Changing a nanobody against the UPF0235 protein MA_4097

Target, MA_4097 from Methanosarcinaceae: MMTYMSFEEAIKTLDSGIIIEIEVTPGSRSLSVPSGYNEWRKRIAVKLTKNAQKGKANEQLIESLAELFGISSSEILINSGATSSKKSLLIKGISYQQAVSVLGARLKE

Starting nanobody: QVQLQESGGGLVQAGGSLRLSCAASGSLFSRHNMGWYRQAPGKQREFVAISTGVGPVYAGSVKGRFTISRDNAKNTVYLQMNSLEPEDTAVYYCNVNQNGKDYWGQGTQVTVSA

Co-folded model of the target and the binder:
Amino acid sequence: MMTYMSFEEAIKTLDSGIIIEIEVTPGSRSLSVPSGYNEWRKRIAVKLTKNAQKGKANEQLIESLAELFGISSSEILINSGATSSKKSLLIKGISYQQAVSVLGARLKE
Amino acid sequence: QVQLQESGGGLVQAGGSLRLSCAASGSLFSRHNMGWYRQAPGKQREFVAISTGVGPVYAGSVKGRFTISRDNAKNTVYLQMNSLEPEDTAVYYCNVNQNGKDYWGQGTQVTVSA
């Protein structure tokens, strides 16, 4: 078996976008999207400065990813886990190749 | 759709520099990423650099040597390549990503001789 980047296991291709599996740490001292990869849970880790109250962390997550991927925030939907640290996001408007390139680069920083 | 016009490739000795340009035209969204990939003979196309809304990102192999920049008024992305090495020899492709699609230029050859 060839070695490959393990974070790609958190990303699934759809016809018009991707699904990305994320683990959120809200209320952090700094914004970091992505902040790492949880190999055990197969989730891309993110650190947000907003707290989870009243959806503020969710709003920050969506806008941060929209800026990173160069898409409208309306292309990003929480598929599951809206009130959980473990979220699945549907992201339209970006290709798998672009998402992997951008996330991979940030994870190596 | 989106059309991409690349220029600036060529032959250069190791340690030299080249500057690639890519102009995009057509139906561009207000948010879109522009970047560069490359493909050496017998290898898969690989990421080089992308200009994102939160700043540039680079492949580890080119960080510190290559600089991506963007002129939004002209929808043009540039790749300044310094300290070129023979391992940088490849066809360099401009990329635009928007609306779930990647758009590609025809590629420009960069050849770095020892």
């Amino acid at each position: 078996m060839m070695t490959y980047m393990s974070f790609e296991e958190a990303i699934k291709t759809l016809d018009s976008g991707i699904i990305i599996e994320i683990e959120v740490t809200p209320g952090s001292r700094s914004l970091s999207v992505p902040s790492g990869y949880n190999e055990w849970r197969k989730r891309i880790a993110v650190k947000l400065t907003k707290n989870a109250q009243k959806g503020k962390a969710n709003e920050q997550l969506i806008e941060s990813l929209a800026e990173l991927f160069g898409i409208s925030s309306s292309e990003i939907l929480i598929n599951s886990g809206a009130t959980s640290s473990k979220k699945s996001l549907l992201i339209k408007g970006i290709s798998y190749q672009q998402a992997v390139s951008v996330l991979g680069a940030r994870l190596k920083e | 759709q989106v059309q991409l016009q690349e220029s600036g490739g060529g032959l250069v000795q190791a340690g030299g520099s080249l500057r690639l340009s890519c102009a995009a035209s057509g139906s561009l969204f207000s948010r879109h990423n522009m970047g560069w990939y490359r493909q050496a003979p017998g290898k898969q196309r690989e990421f080089v650099a992308i200009s994102t809304g939160v700043g540039p990102v680079y492949a580890g192999s080119v960080k510190g040597r290559f600089t991506i920049s963007r002129d939004n008024a002209k929808n043009t992305v540039y790749l300044q390549m310094n300290s070129l090495e023979p391992e940088d020899t490849a066809v360099y492709y401009c990329n635009v990503n928007q609306n779930g699609k990647d758009y590609w230029g025809q590629g420009t050859q960069v050849t770095v001789s020892a």

The site on the target includes helical residues around E67–F69 and Q97–R106, with loop residues G70–S72 and G93–S95. The nanobody meets it with all three CDR loops and with framework residues Y37, F47 and W104. Numbering runs sequentially along each chain, not by an antibody scheme. All structures and effects on binding here are computed, not measured.

Every change is in the nanobody. Each design is made from the best design so far and compared with it.

1. Are R31→K and H32→Q together likely to strengthen binding? In CDR1, R31 forms a salt bridge with target E63, lies against G70 and I71 and hydrogen-bonds to the I71 backbone, while H32 grazes G70. Prediction: Yes, likely, and both changes are carried forward. K31 only brushes target G70–S72, without the salt bridge, and Q32 still grazes G70. The contacts do not explain the gain, and neither change can be credited alone.

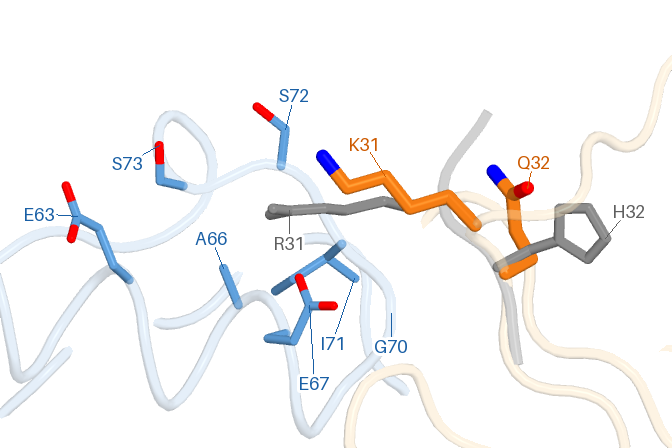
R31→K and H32→Q near target E63, G70 and I71, with old side chains gray, new ones orange and target residues blue. Only one of the repeated predictions is pictured each time, with dashes for its possible hydrogen bonds; the text goes by what most predictions agree on, which may be fewer bonds.

2. Should D102→Y go into an affinity-maturation round? D102, in CDR3, hydrogen-bonds to target S95. Prediction: No; it seems to undermine binding severely. No reliable binding arrangement emerges. A small carboxylate accepts hydrogen bonds well, and a bulky ring probably cannot take its place beside the serine.

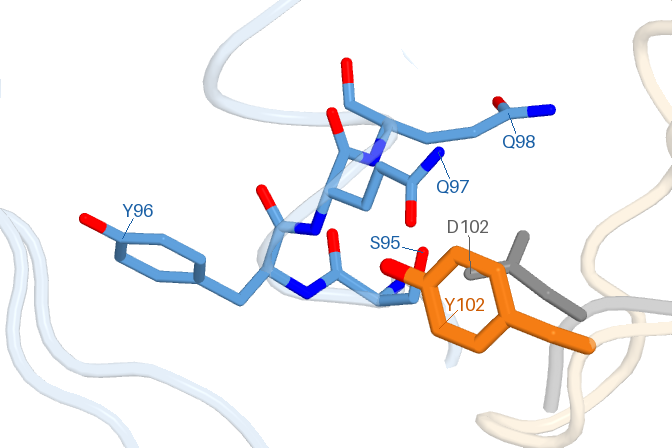
D102→Y, overlaid on the earlier pose, near target S95 and Q97.

3. Would a design with I50→S and G53→A outcompete the best design so far? In CDR2, I50 rests against target Q98 and V102, and G53 makes a backbone-to-backbone hydrogen bond with E67. Prediction: No, plausibly it would lose by a wide margin. Its placement on the target is uncertain. Serine gives up nonpolar bulk and alanine restricts the backbone, so either could be responsible.

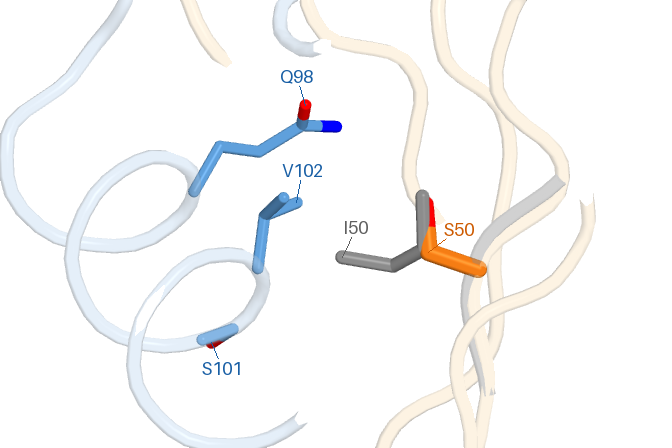
I50→S, overlaid on the earlier pose, near target Q98 and V102.

4. Does N97→Y enhance binding? N97, in CDR3, sits against target I94 and Q98. Prediction: No, it reduces binding. The tyrosine lies along target G93–S95, but the nanobody shifts, losing V54's contact with target L68 and G100's backbone bond to target G93. The ring seems to fit only at the expense of other contacts.

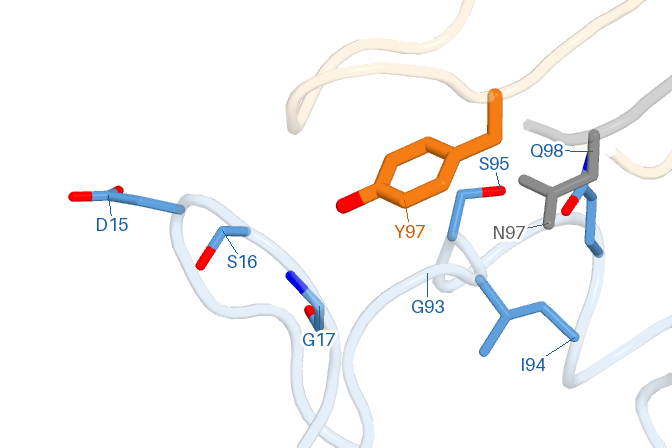
N97→Y near target G93, I94, S95 and Q98.

5. If I introduce V57→T and G100→R, does binding go down? V57, in CDR2, touches target A105 and R106, and G100, in CDR3, bonds backbone to backbone with target G93. Prediction: Yes, it drops. T57 keeps A105, and both it and the nanobody's G55 backbone hydrogen-bond to R106. R100 keeps the G93 bond, adds one to the target's D15 backbone and touches S16, G17, K92 and I94. These added contacts leave the drop unexplained.

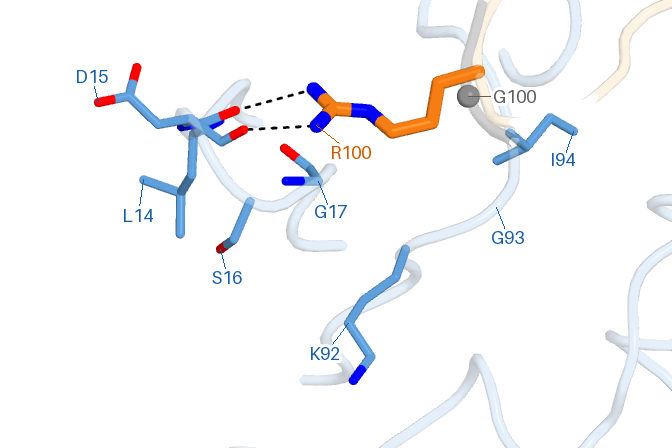
G100→R near target D15, S16, G17, K92 and G93.

6. Might G100→F be expected to bind more poorly? The glycine's contact is its backbone bond with target G93. Prediction: Yes, poorer binding is expected. The ring meets target S16, K92 and G93, but the bond disappears. Since the arginine design keeps that bond and also loses, glycine's small size or flexibility may matter too.

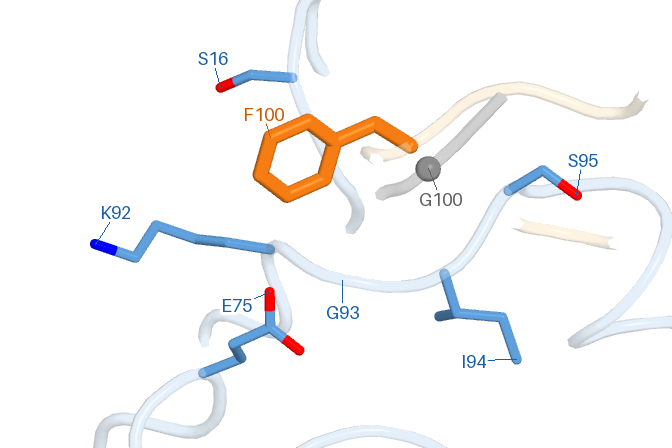
G100→F near target S16, K92 and G93.

7. Is N97→L likely to strengthen binding? The asparagine lies against target I94 and Q98. Prediction: No, it probably weakens it greatly. The complex cannot be modelled with confidence. Leucine is close to asparagine in size, which suggests that the polar amide matters as well as the fit.

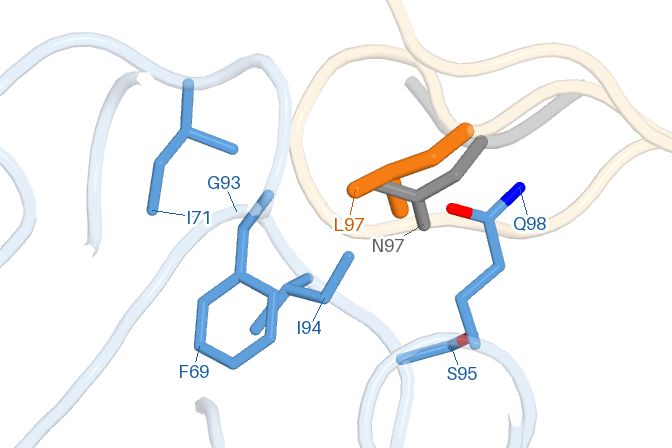
N97→L, overlaid on the earlier pose, near target I94, S95 and Q98.

8. Should F29→S and G53→R go into affinity maturation? F29, in CDR1, has no lasting target contact, while G53 has its backbone bond with target E67. Prediction: No; they seem to undermine binding. S29 also makes no lasting contact. R53 leans on E67 and hydrogen-bonds to the target's A66 backbone, but the original bond is gone. That exchange may be the cost, though F29 could also help shape its loop.

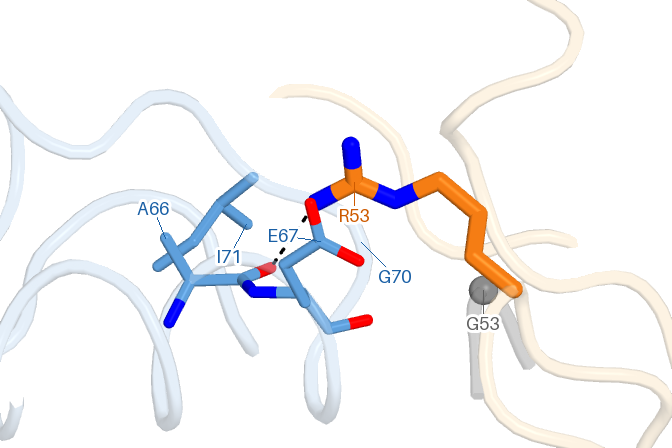
G53→R near target A66 and E67.

9. Would V54→L outcompete the best design so far? V54, in CDR2, nestles against target E67 and L68. Prediction: Yes, plausibly by a wide margin, and the change is carried forward. L54 keeps both contacts, and its backbone hydrogen-bonds to target R106. K31 also settles against target G70 and I71, bonding to the I71 backbone. Leucine's longer reach may seat CDR2 better and bring CDR1 in with it.

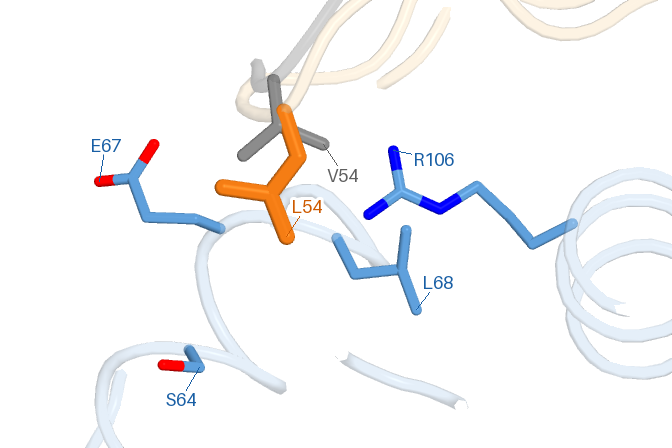
V54→L near target E67, L68 and R106.

10. Do G53→R and N97→S enhance binding? G53 bonds to the target's E67 backbone, and N97, besides touching target I94 and Q98, now hydrogen-bonds to S95. Prediction: No, they reduce binding sharply. R53 only skims G70, while S97 touches Q98 and bonds to the S95 backbone. The nanobody shifts, gaining bonds from N33 and Y37 to target Q98 and Q97 but losing K31's hold on target G70 and I71. Either change could cause the displacement.

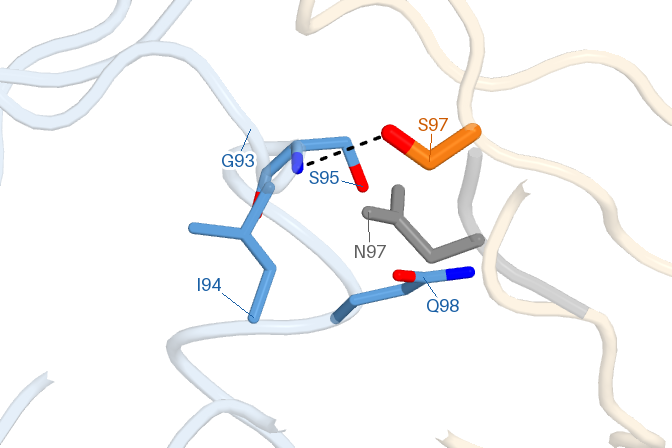
N97→S near target I94, S95 and Q98.

11. If I introduce Y58→R and N97→Q, does binding go down? Y58, in CDR2, just brushes target A105, while N97 meets target I94, S95 and Q98. Prediction: Yes, it drops. R58 remains peripheral. Q97 keeps I94 and Q98 but bonds to the target's G93 backbone instead of S95, and K31 loses its hold. The longer side chain may misplace the amide, though the arginine could contribute.

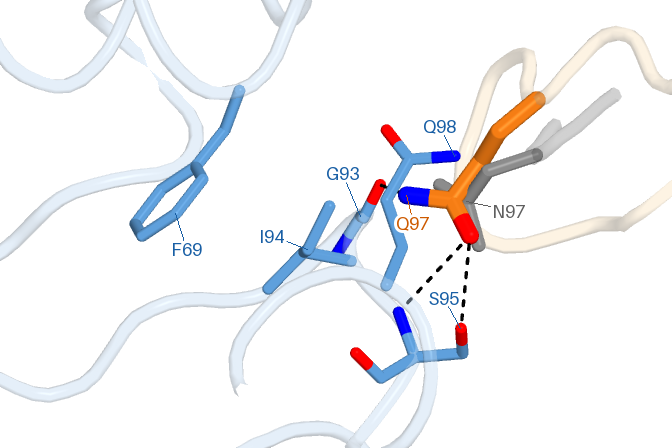
N97→Q near target G93, I94, S95 and Q98.

12. Might a design with I50→V and D102→S be expected to bind more poorly? I50 touches target Q98 and V102, and D102 now hydrogen-bonds to both target S95 and Q97. Prediction: Yes, much poorer binding is expected. V50 hardly reaches V102, and S102 merely grazes Q98. N33 gains contact with target G70 and N97 a bond to target Q98, but K31 loses its hold. Both replacements may simply be too short.

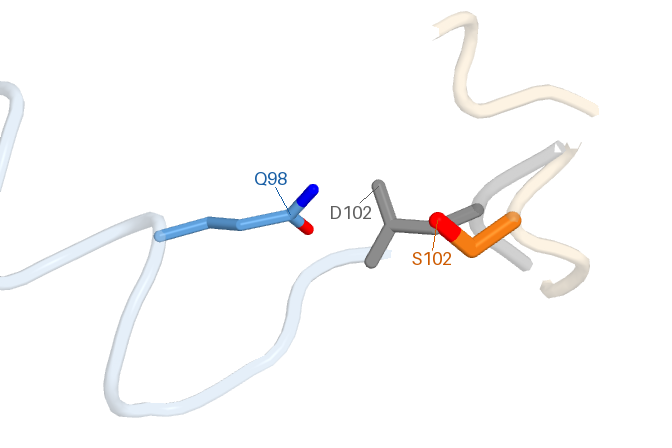
D102→S near target Q98, with the old binder overlaid on the new pose.

13. Is L54→I likely to strengthen binding? L54 lies against target E67 and L68, its backbone bonded to R106. Prediction: No, it probably weakens it greatly. I54 still touches E67 and L68, but the R106 bond goes, as do K31's packing against target G70 and I71 and N33's against target F69. Isoleucine, like valine, branches next to the backbone, so leucine's advantage probably lies in shape more than size.

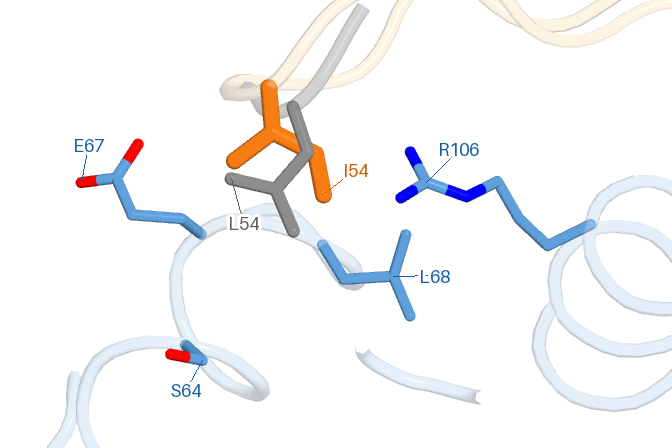
L54→I near target E67, L68 and R106.

14. Should N33→H and Y58→R go into affinity maturation? N33, in CDR1, hydrogen-bonds to the backbone of target L68 and F69 and rests against F69, while Y58 brushes target A105. Prediction: No; they seem to undermine binding badly. No dependable pose is found. Histidine is the likelier cause, given N33's closer contacts, but the changes are not separated.

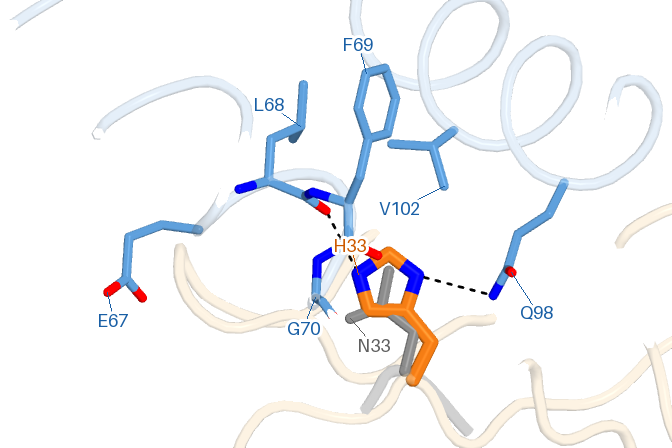
N33→H near target L68 and F69.

15. Would N33→E outcompete the best design so far? The asparagine bonds to the target backbone at L68 and F69. Prediction: No, plausibly it would lose heavily. The nanobody has no convincing placement. Backbone carbonyls at a helix end favor a hydrogen-bond donor, which asparagine offers and charged glutamate does not, so the chemistry is probably mismatched.

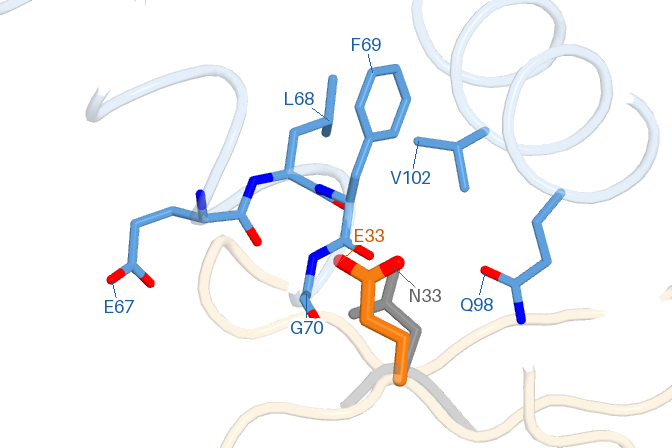
N33→E, overlaid on the earlier pose, near target L68, F69 and G70.

16. Do N33→M and D102→Y enhance binding? N33 hydrogen-bonds to target L68 and F69, and D102 to target S95 and Q97. Prediction: No, they reduce binding sharply. M33 touches target F69, G70 and Q98, with a backbone bond to G70, and Y102 lies along target G93–S95, bonding to the I94 and S95 backbone. The nanobody shifts, adding CDR2 bonds to target L68 and R106 but losing K31's hold. The new contacts apparently cannot replace those of the short polar residues.

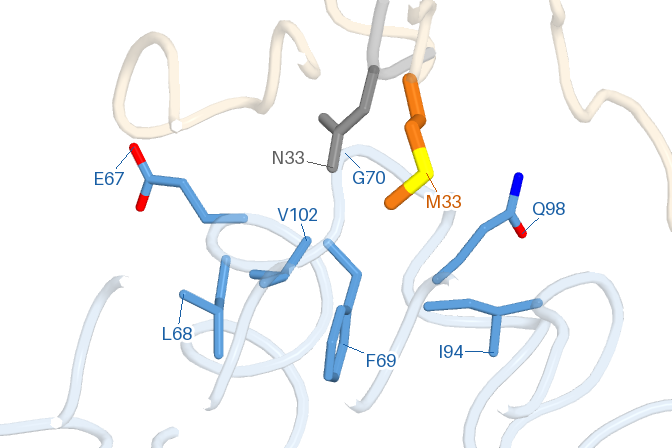
N33→M near target F69, G70 and Q98.

17. If I introduce N97→W, does binding go down? N97 touches target I94 and Q98 and hydrogen-bonds to S95. Prediction: Yes, it drops steeply. Tryptophan spreads over target G93–S95 and Q98, but the S95 bond and K31's hold both go. As with tyrosine, a large ring seems to disturb the fit elsewhere.

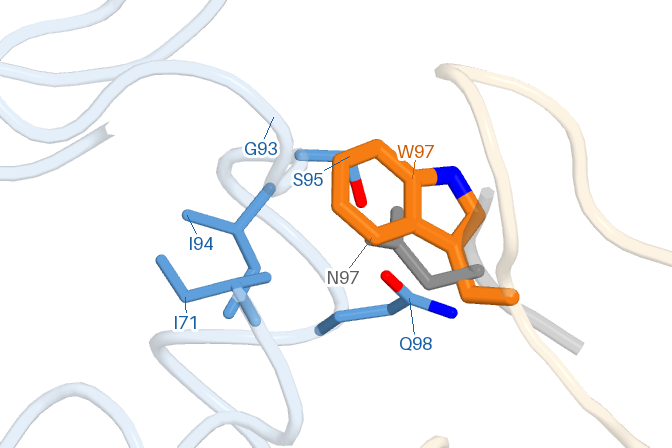
N97→W near target G93, I94, S95 and Q98.

18. Might T52→S be expected to bind more poorly? T52, in CDR2, sits against target L68 and V102. Prediction: No; binding should be similar, and the best design so far keeps threonine. Serine trades that packing for a hydrogen bond to the L68 backbone, while K31 loses its bond to target I71. The gain and losses may roughly cancel.

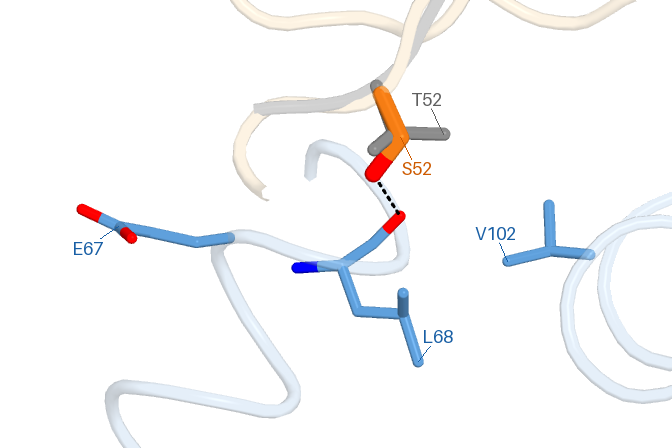
T52→S near target L68 and V102.

19. Is K31→L likely to strengthen binding? K31 lies against target G70 and I71 and hydrogen-bonds to the I71 backbone. Prediction: No, it probably weakens it greatly. No trustworthy complex emerges. Both lysine and the original arginine are long, positive hydrogen-bond donors, which this loop probably suits better than a nonpolar side chain.

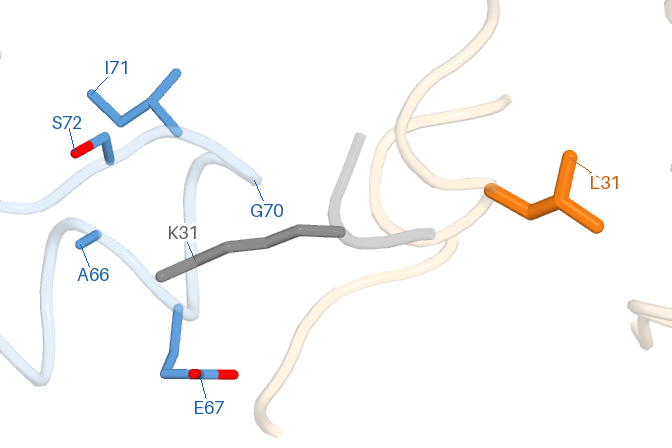
K31→L, overlaid on the earlier pose, near target G70, I71 and S72.

The best design overall is design 9, which carries R31→K, H32→Q and V54→L and is predicted to bind far better than the starting nanobody.

Final sequence: QVQLQESGGGLVQAGGSLRLSCAASGSLFSKQNMGWYRQAPGKQREFVAISTGLGPVYAGSVKGRFTISRDNAKNTVYLQMNSLEPEDTAVYYCNVNQNGKDYWGQGTQVTVSA

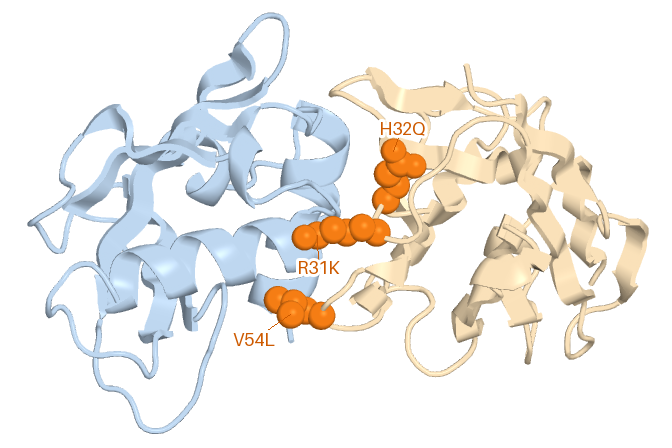
The final complex, with the target pale blue, the nanobody pale orange and side chains that differ from the start as orange spheres.

What does this target want from a binder? Around target E67–I71, the predictions favor leucine at nanobody position 54, asparagine at 33 to bond to the backbone, and a long, positive side chain at 31, with lysine alongside Q32 the best version tried. Along target G93–Q98, they favor short polar residues, N97 and D102, and glycine at 100.

Against the target's Q98–R106 helix, the favored design keeps nonpolar I50 and V57, and it keeps G53 beside target E67, though these three are only ever changed together with another residue. Position 52 accepts threonine or serine. Nanobody Y37, F47, N95 and W104 also contact the target but are untested.

The predictions argue against isoleucine at 54, leucine at 31 or 97, glutamate at 33, and aromatic rings at 97, 100 or 102. Extra contacts from a larger side chain are a poor guide here, as they often come with the loss of hydrogen bonds or of CDR1's hold on the target.